# Side-chain swaps in a minibinder against a Tistrella transcriptional repressor

The starting design is a 69-residue minibinder that lays its strands, loops and second helix against a transcriptional repressor from Tistrella, of which the sequence below may be one domain.

Target sequence: MADTPTTHDHDPAPHHPGRHGDAFPGNDHDHRACVATALDLAERVCAANGARLTDLRRRVLELVLQGHEPVRAYDVLDRLKDERSGAAPPTVYRALDFLLEQGLVHRIESMNAFVGCGLAGRVHSGQFLICDRCGRVAELNDRDSADRLAAVAAEAGFIVQRQMVELHGLCAGCATPADMKAGAA

Starting design: MSEEEEFDLEDLKKLGFPIYELDSKDFDIPGEEVILVRVGDAWLEFRVVDNKAYLTSVETGFEEFKDLQ

The predicted pose of the binder on its target:
Amino acid sequence: MADTPTTHDHDPAPHHPGRHGDAFPGNDHDHRACVATALDLAERVCAANGARLTDLRRRVLELVLQGHEPVRAYDVLDRLKDERSGAAPPTVYRALDFLLEQGLVHRIESMNAFVGCGLAGRVHSGQFLICDRCGRVAELNDRDSADRLAAVAAEAGFIVQRQMVELHGLCAGCATPADMKAGAA
Amino acid sequence: MSEEEEFDLEDLKKLGFPIYELDSKDFDIPGEEVILVRVGDAWLEFRVVDNKAYLTSVETGFEEFKDLQ
């Protein structure tokens, strides 16, 4: 057994998709490694901003990143109570607020839940696809649509400083042929 | 009214409400000790200095968590 496998790159590392790529990553990538990489980057982002990604803040971020579904503050507290005696609703919200301020998580307003921001300091537009059947959320990064909305607002004399777009629908894994026919109208 | 509500910390502890001590290493609180005291549905935050507790906020509305507390 002297066969050294060729390092084979099936694909770019999993990341939030481009304009028309797979918006919902499968469960067959090494998600744990992605989370670990994201946490290390998050620590550097916080340090650059003069803040600390403390053990609590890091753990809350990890809990948000572990799944493919948005995480509610309730779910975070439920997990933290098993791990530390000082966990309480205000401490959870304080940690989530910190992560929001650092740009490490986003709030999905329609679900009152949180998702991780896309990885690695990428510029992104705050655009989300939400599957109403499975609850999974994917982040889009479509600059053309963001620019068009800002341009429309500018025609009204409005300066856009932040955008948040939540699109509710069905992911490819949940959509049926009947759903696709209806949605094409 | 600029009243700061001040309590002796040991007297506060004797009231028997649940107290949650925040670890300053987990938050960027510069040199301050902070505790949370749960009174019914309210969460009272106190800054603690020299064995005195100063009420800094009162928060309610955590109904979604009550079966975890």
């Amino acid at each position: 057994m002297a066969d050294t496998p060729t390092t084979h790159d099936h694909d770019p590392a999993p990341h939030h998709p481009g304009r028309h790529g797979d918006a919902f990553p499968g469960n067959d990538h090494d998600h744990r490694a992605c989370v670990a990489t994201a946490l290390d980057l998050a620590e550097r982002v916080c340090a650059a901003n003069g803040a600390r990604l403390t053990d609590l803040r890091r753990r809350v971020l990890e809990l948000v990143l572990q799944g493919h579904e948005p995480v509610r503050a309730y779910d975070v507290l439920d997990r933290l109570k098993d791990e530390r005696s000082g966990a309480a609703p205000p401490t959870v919200y304080r940690a989530l607020d910190f992560l929001l301020e650092q740009g490490l998580v986003h709030r999905i307003e329609s679900m009152n839940a949180f998702v991780g921001c896309g990885l690695a300091g990428r510029v992104h537009s705050g655009q989300f696809l939400i599957c109403d059947r499975c609850g999974r959320v994917a982040e889009l990064n479509d600059r053309d649509s963001a620019d068009r909305l800002a341009a429309v607002a500018a025609e009204a004399g409005f300066i856009v400083q932040r955008q948040m777009v939540e699109l509710h629908g069905l992911c490819a894994g949940c959509a049926t042929p009947a759903d696709m026919k209806a949605g094409a109208a | 009214m600029s009243e700061e509500e001040e309590f002796d910390l040991e007297d506060l502890k004797k009231l028997g409400f649940p107290i949650y001590e925040l670890d300053s290493k987990d938050f960027d609180i510069p040199g301050e000790e902070v505790i949370l005291v749960r009174v019914g549905d309210a969460w009272l935050e106190f800054r603690v200095v020299d064995n005195k507790a100063y009420l800094t906020s009162v928060e309610t509305g955590f109904e979604e968590f009550k079966d975890l507390q």

Every structure and binding outcome described here is computed rather than measured.

At the centre, the binder's Leu36, Trp43 and Phe62 gather around the target's Pro89 and Pro90. To one side, Phe65 and Leu68 of the binder's second helix cover the target's Tyr74 and Leu77. To the other, a binder loop carrying Asp26, Phe27 and Asp28 meets the target's Thr54, Leu56 and several arginines. Each step alters the parent sequence, meaning the best design so far, and all swaps are in the binder.

## Asp67→Met

Predicted affinity is compromised by Asp67→Met. In the parent sequence, this aspartate of the second helix lies against the target's Tyr74; with methionine, the binder cannot be placed reliably. A short polar group may suit the tyrosine's edge better than a long, greasy chain. The swap is dropped.

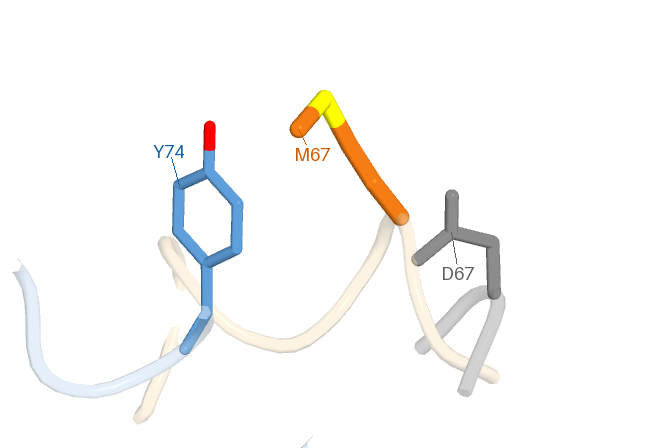
Asp67→Met beside the target's Tyr74, with the old side chain in gray, the new one in orange and the target in blue. Here and below, any dashes link polar atoms that lie close in one sampled model; only those that persist from model to model count as bonds in the text.

## Asp28→Trp/Leu36→Glu/Leu68→Phe

The set Asp28→Trp/Leu36→Glu/Leu68→Phe underperforms the parent sequence in the prediction and is discarded. Beforehand, Asp28 pairs with the target's Arg52 and Arg57, Leu36 rests on its Pro90, and Leu68 fits against its Tyr74, Leu77 and Asp78. No dependable arrangement emerges afterwards. Lost charge pairing, a carboxylate against proline or crowding by the larger ring could each be responsible.

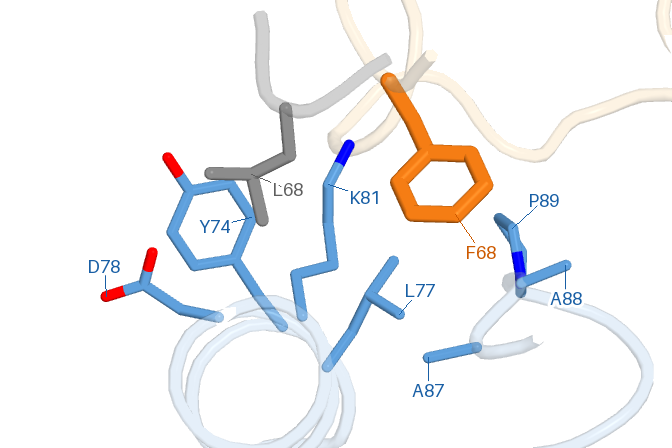
Leu68→Phe, with the variant laid onto the earlier design's pose, among target residues including Tyr74, Leu77, Asp78 and Lys81.

## Ser24→Phe

With Ser24→Phe, the binder is expected to bind the target less readily. This loop serine only grazes the target's Arg52, yet its replacement leaves the whole complex uncertain. So faint a contact does not explain the loss, although a bulky ring might distort the loop. Serine stays.

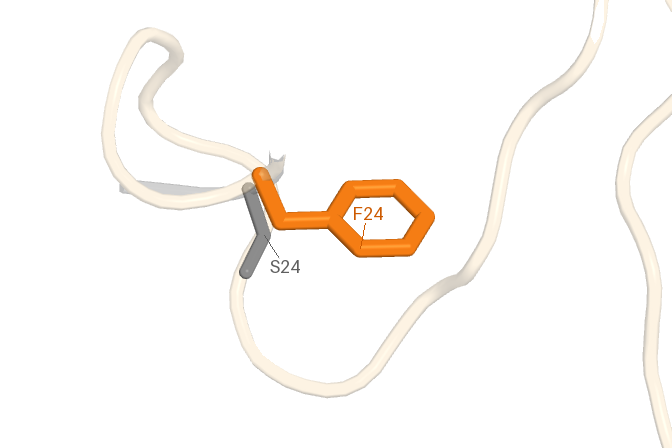
Ser24→Phe, with no target residue close enough to be drawn.

## Lys25→Glu/Trp43→Phe/Gln69→Leu

Lys25→Glu/Trp43→Phe/Gln69→Leu is a predicted improvement on the parent sequence. On the third strand, phenylalanine covers the target's Ala88, Pro89 and Pro90 as tryptophan does. The terminal leucine settles onto the target's Pro89, which glutamine only brushes. Loop position 25 remains at the fringe of the target's Arg52 and Thr54, while the binder's Tyr20 loses the target's Gly86.

Added nonpolar contact and a charge better suited to arginine are both plausible contributors, but no swap is isolated. All three are carried forward.

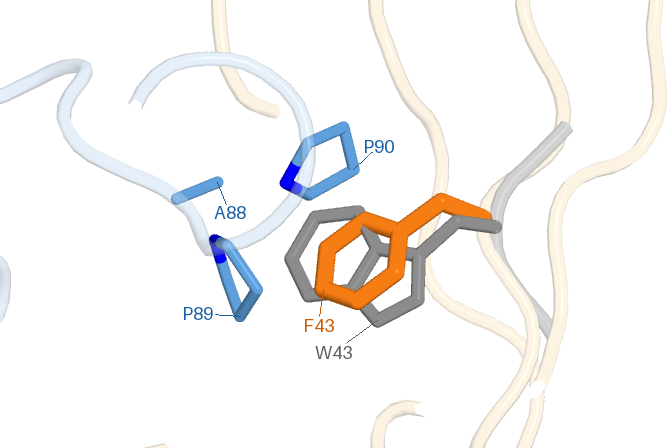
Trp43→Phe against the target's Ala88, Pro89 and Pro90.

## Asp28→Glu/Glu59→Asp/Glu64→Leu

If Asp28→Glu/Glu59→Asp/Glu64→Leu is introduced, the computed verdict is severe impairment. In the parent sequence, Asp28 forms salt bridges with the target's Arg52 and Arg57, Glu59 pairs with its Arg94, and Glu64 hydrogen-bonds to its Tyr93. The variant finds no convincing placement and is dropped. Two swaps keep their charge but alter their reach, and the third removes a polar group; their shares of the damage cannot be separated.

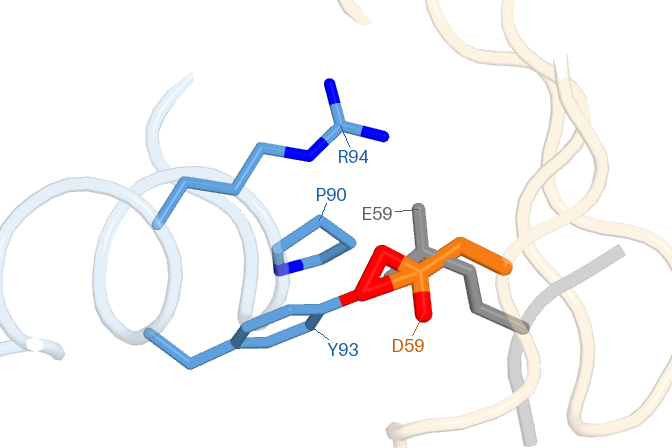
Glu59→Asp near the target's Pro90, Tyr93 and Arg94.

## Glu5→Tyr

According to the prediction, Glu5→Tyr makes the binder better at holding the target. Neither residue at this loop position near the amino terminus keeps any lasting contact with the target. Elsewhere, the binder's Tyr20 regains the target's Gly86. The benefit appears indirect, and the contacts do not establish its cause. Tyr5 joins the parent sequence.

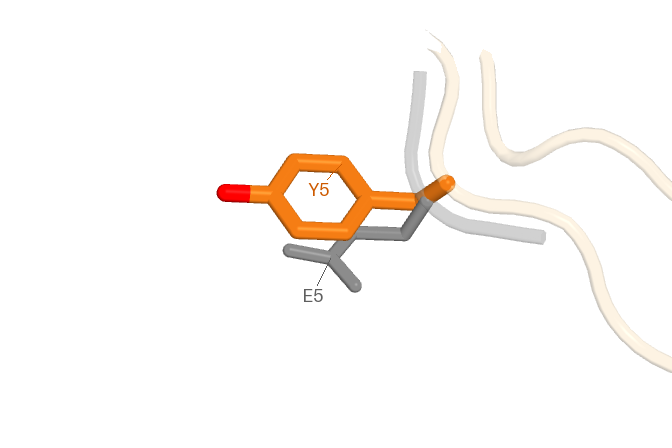
Glu5→Tyr, with no target residue within drawing distance.

## Glu59→Gln

Predicted affinity is essentially unaltered by Glu59→Gln. This fourth-strand residue still leans on the target's Pro90 but gives up its salt bridge to the target's Arg94, which the binder's Phe27 now touches. The bridge seems dispensable, perhaps because the binder's Glu45 also pairs with that arginine. The swap is not kept.

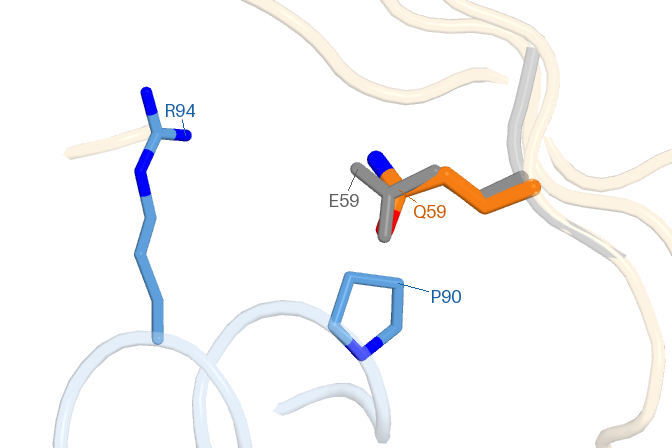
Glu59→Gln beside the target's Pro90 and Arg94.

## Asp26→Asn

In modelled binding, Asp26→Asn underperforms the parent sequence. The loop aspartate hydrogen-bonds with the target's Thr54 and Leu56 backbone and forms a salt bridge with its Arg84. Asparagine stays in touch with Thr54 and Leu56 and adds a backbone hydrogen bond to the target's Arg57, but loses the bridge. The binder's Phe27 also lifts off the target's Leu56 and Thr91. The negative charge may help to seat the loop, and aspartate is retained.

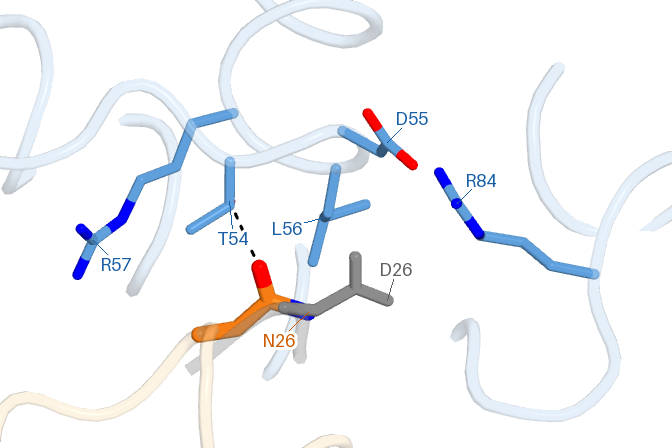
Asp26→Asn among the target's Thr54, Asp55, Leu56, Arg57 and Arg84.

## Glu25→Leu/Glu45→Arg/Phe62→Met

Carrying Glu25→Leu/Glu45→Arg/Phe62→Met, the binder is predicted to bind far less readily. In the parent sequence, the backbone of Glu25 bonds to the target's Arg52, Glu45 pairs with its Arg94, and Phe62 nestles against its Pro89, Pro90 and Tyr93. No trustworthy complex forms after the swaps, which are rejected. Removing acids and adding an arginine opposite a positive surface probably hurts, as may losing the ring, but none can be singled out.

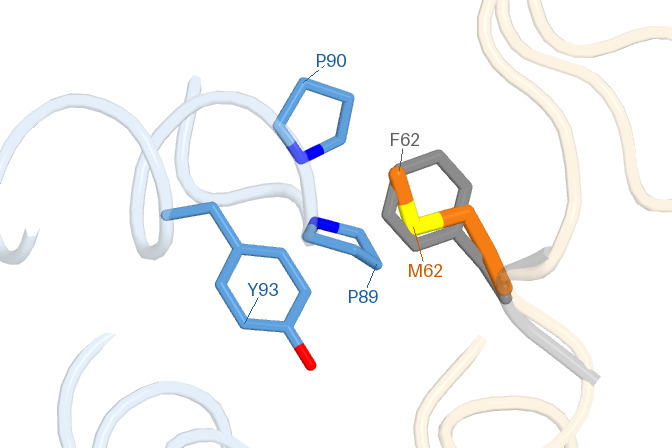
Phe62→Met beside the target's Pro89, Pro90 and Tyr93.

## Leu22→Ile

Leu22→Ile brings no appreciable predicted change from the parent sequence. Leucine, on the first strand, rests against the target's Thr91, whereas isoleucine only skims that residue and the target's Gly86. The binder's Glu25 and Asp26 rearrange their hydrogen bonds, and its Phe27 gains the target's Arg94. These small shifts may cancel, and the swap is not adopted.

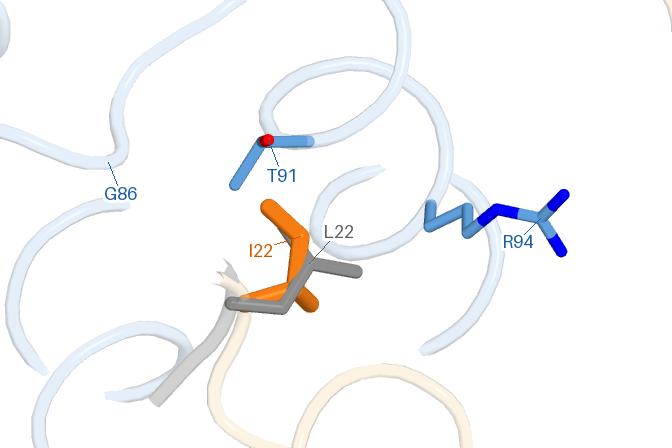
Leu22→Ile near the target's Gly86, Thr91 and Arg94.

## Phe62→Leu

When Phe62→Leu is introduced, the predicted result for binding is a large impairment. From its loop, phenylalanine spans the target's Pro89, Pro90 and Tyr93, while leucine reaches only Pro89. The binder also loses the salt bridge from Glu59 to the target's Arg94 and the bond from Asp26 to the target's Leu56 backbone. Aromatic faces stack well on proline rings, and this lone swap suggests that hydrophobicity alone is insufficient here. Phenylalanine stays.

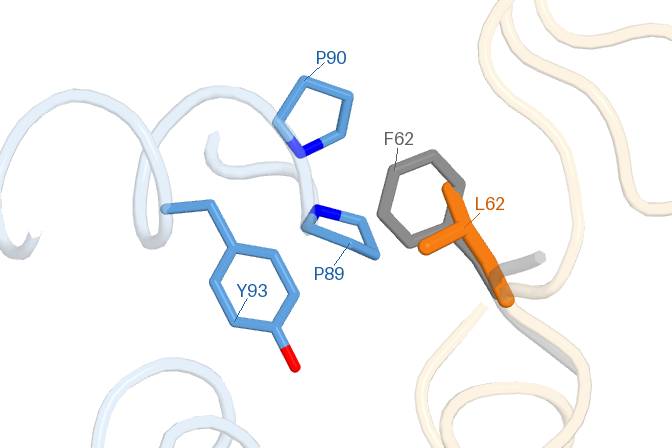
Phe62→Leu with the target's Pro89, Pro90 and Tyr93.

## Glu6→Val

By the prediction, Glu6→Val leaves the binder about as good at holding the target as before. Neither side chain at this loop position engages the target steadily, which fits the neutral result. The binder's Phe27 picks up the target's Arg94 without evident benefit, and the parent sequence stands.

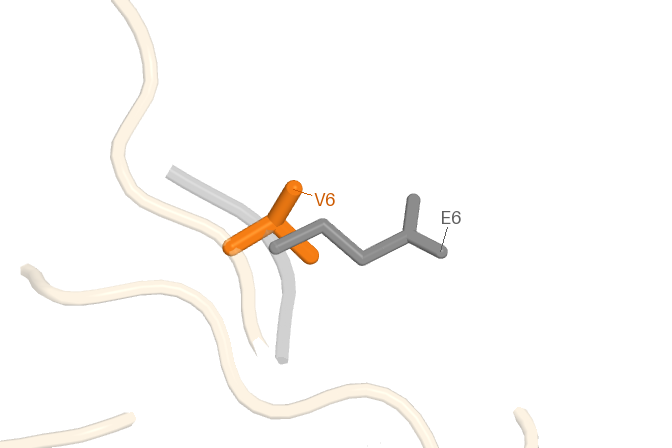
Glu6→Val, with no target residue near enough to show.

## Asp26→Arg

Modelled affinity is compromised by Asp26→Arg. Arginine keeps none of aspartate's contacts with the target's Thr54, Leu56 and Arg84. The binder's Glu25 trades its bond to the target's Arg52 for a salt bridge with Arg57, and the binder's Phe27 again leaves the target's Leu56 and Thr91. Together with the asparagine result, this suggests that a short acid suits this positive patch and steadies the neighbouring ring. The swap is discarded.

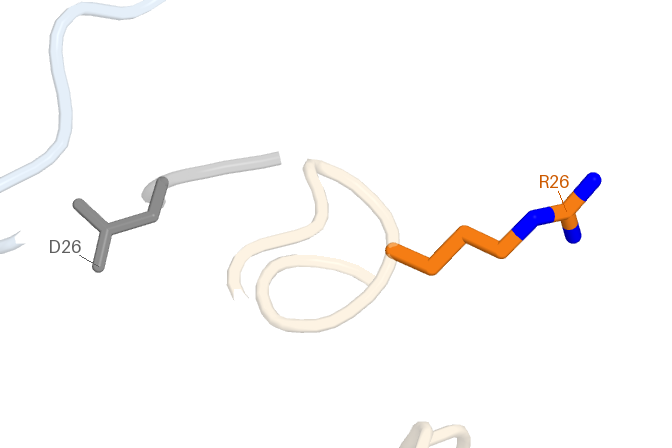
Asp26→Arg, with the old binder laid onto the new pose and no target residue close enough to be drawn.

## Leu22→Asn

With Leu22→Asn, the binder is expected to bind the target more readily. Asparagine preserves leucine's contact with the target's Thr91 and adds hydrogen bonds to that residue and to the target's Gly86 backbone. The nearby binder loop adjusts: Glu25 settles against the target's Arg52 and Thr54 and moves its backbone bond from Arg52 to Arg57, while Asp26 gives up backbone-mediated bonds with the target's Thr54 and Leu56.

The likely advantage is that an amide satisfies polar groups that neither leucine nor isoleucine can. Asn22 enters the parent sequence.

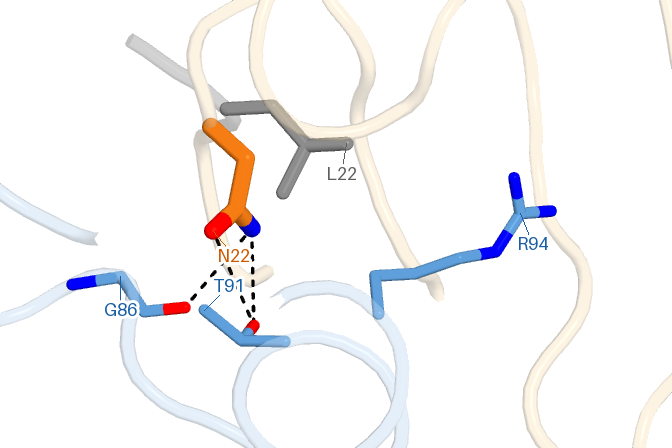
Leu22→Asn beside the target's Gly86, Thr91 and Arg94.

## Glu59→His

Glu59→His roughly matches the parent sequence in predicted binding. The salt bridge to the target's Arg94 gives way to contact with its Pro90, and the binder's Glu25 no longer lies against the target's Arg52. As with glutamine, the charge at position 59 appears optional. Glutamate remains.

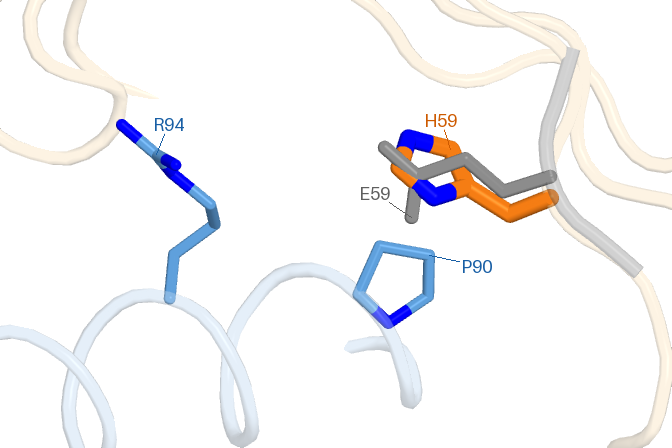
Glu59→His near the target's Pro90 and Arg94.

## Arg47→Tyr

For Arg47→Tyr, the computed outcome is no real change from the parent sequence. This third-strand position makes no sustained contact with the target before or after the swap, so its chemistry probably matters little to the interface. Arginine is kept.

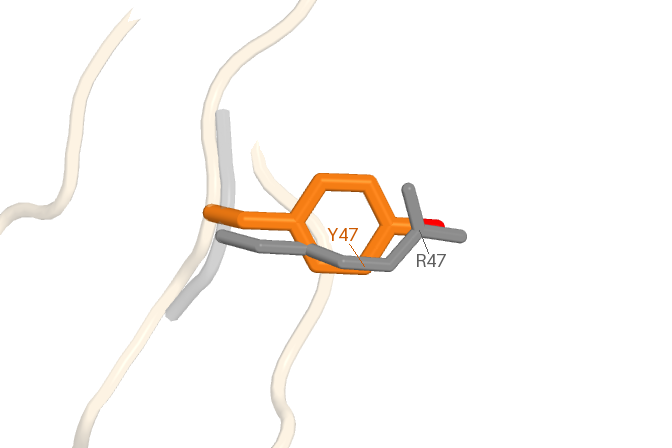
Arg47→Tyr, with no target residue in drawing range.

## Asn22→Phe/Phe27→Asp/Glu45→Arg

If Asn22→Phe/Phe27→Asp/Glu45→Arg is introduced, predicted binding is greatly impaired. Position 22 loses its hold on the target's Gly86 and Thr91. Phe27 lies across the target's Pro90, Thr91 and Arg94, whereas aspartate merely brushes its Arg57 and Arg94. At position 45, the salt bridge with that Arg94 becomes a close approach of like charges. Each swap offers a plausible cause, none is tested alone, and the set is rejected.

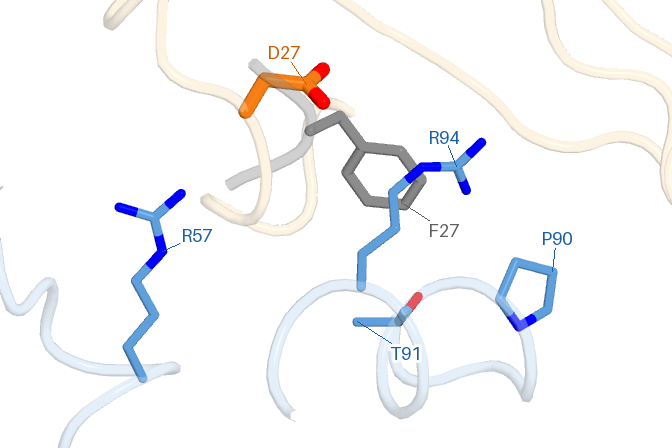
Phe27→Asp among the target's Arg57, Pro90, Thr91 and Arg94.

## Asn51→Gly

According to the prediction, Asn51→Gly makes the binder no appreciably better or worse at holding the target. This loop position has no stable partner on the target in either form, and any added flexibility seems tolerated. The swap is not carried forward.

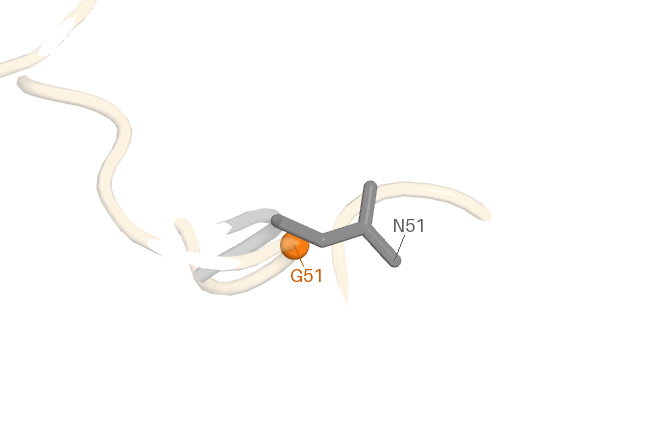
Asn51→Gly, with no target residue close enough to appear.

## The resulting design

The best design overall carries Glu5→Tyr/Leu22→Asn/Lys25→Glu/Trp43→Phe/Gln69→Leu. It is predicted to bind far better than the starting design, and its interface is modelled with confidence.

Final design: MSEEYEFDLEDLKKLGFPIYENDSEDFDIPGEEVILVRVGDAFLEFRVVDNKAYLTSVETGFEEFKDLL

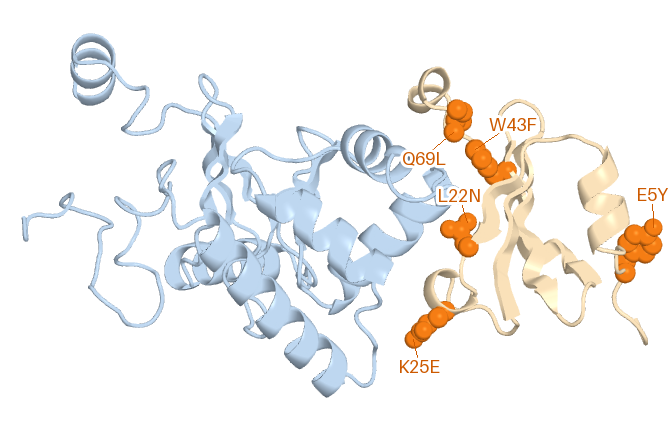
The whole final complex, with the target in pale blue, the binder in pale orange and the side chains that differ from the start as orange spheres.

## What the target wants from a binder

The predictions favor an aromatic, nonpolar centre around the target's Pro89, Pro90 and Tyr93. The evidence is clearest for the binder's Phe62, where leucine is a poor substitute. The binder's Leu36, Phe43 and Leu69 complete this cover, and its Phe65 and Leu68 extend it to the target's Tyr74 and Leu77, although none of these is tested alone.

Around that centre, they favor short polar side chains: Asn22 to bond with the target's Gly86 and Thr91, and Asp67 beside its Tyr74. Opposite the target's arginines they favor an acidic binder surface of Glu25, Asp26, Asp28 and Glu45, with Phe27 lying on the target's Thr91 and Arg94. Of these acids, only Asp26 is supported by single swaps, and since its bridge to the target's Arg84 is absent from the final model, its value may lie in seating the loop. Binder position 59 tolerates glutamine or histidine, and positions away from the target are mostly indifferent, Tyr5 being the exception.

The predictions argue against removing the ring at binder position 62, neutralising or reversing the charge at 26, and placing phenylalanine at 24 or methionine at 67. On the weaker evidence of combined swaps, they also argue against a positive charge at 45, facing the target's Arg94.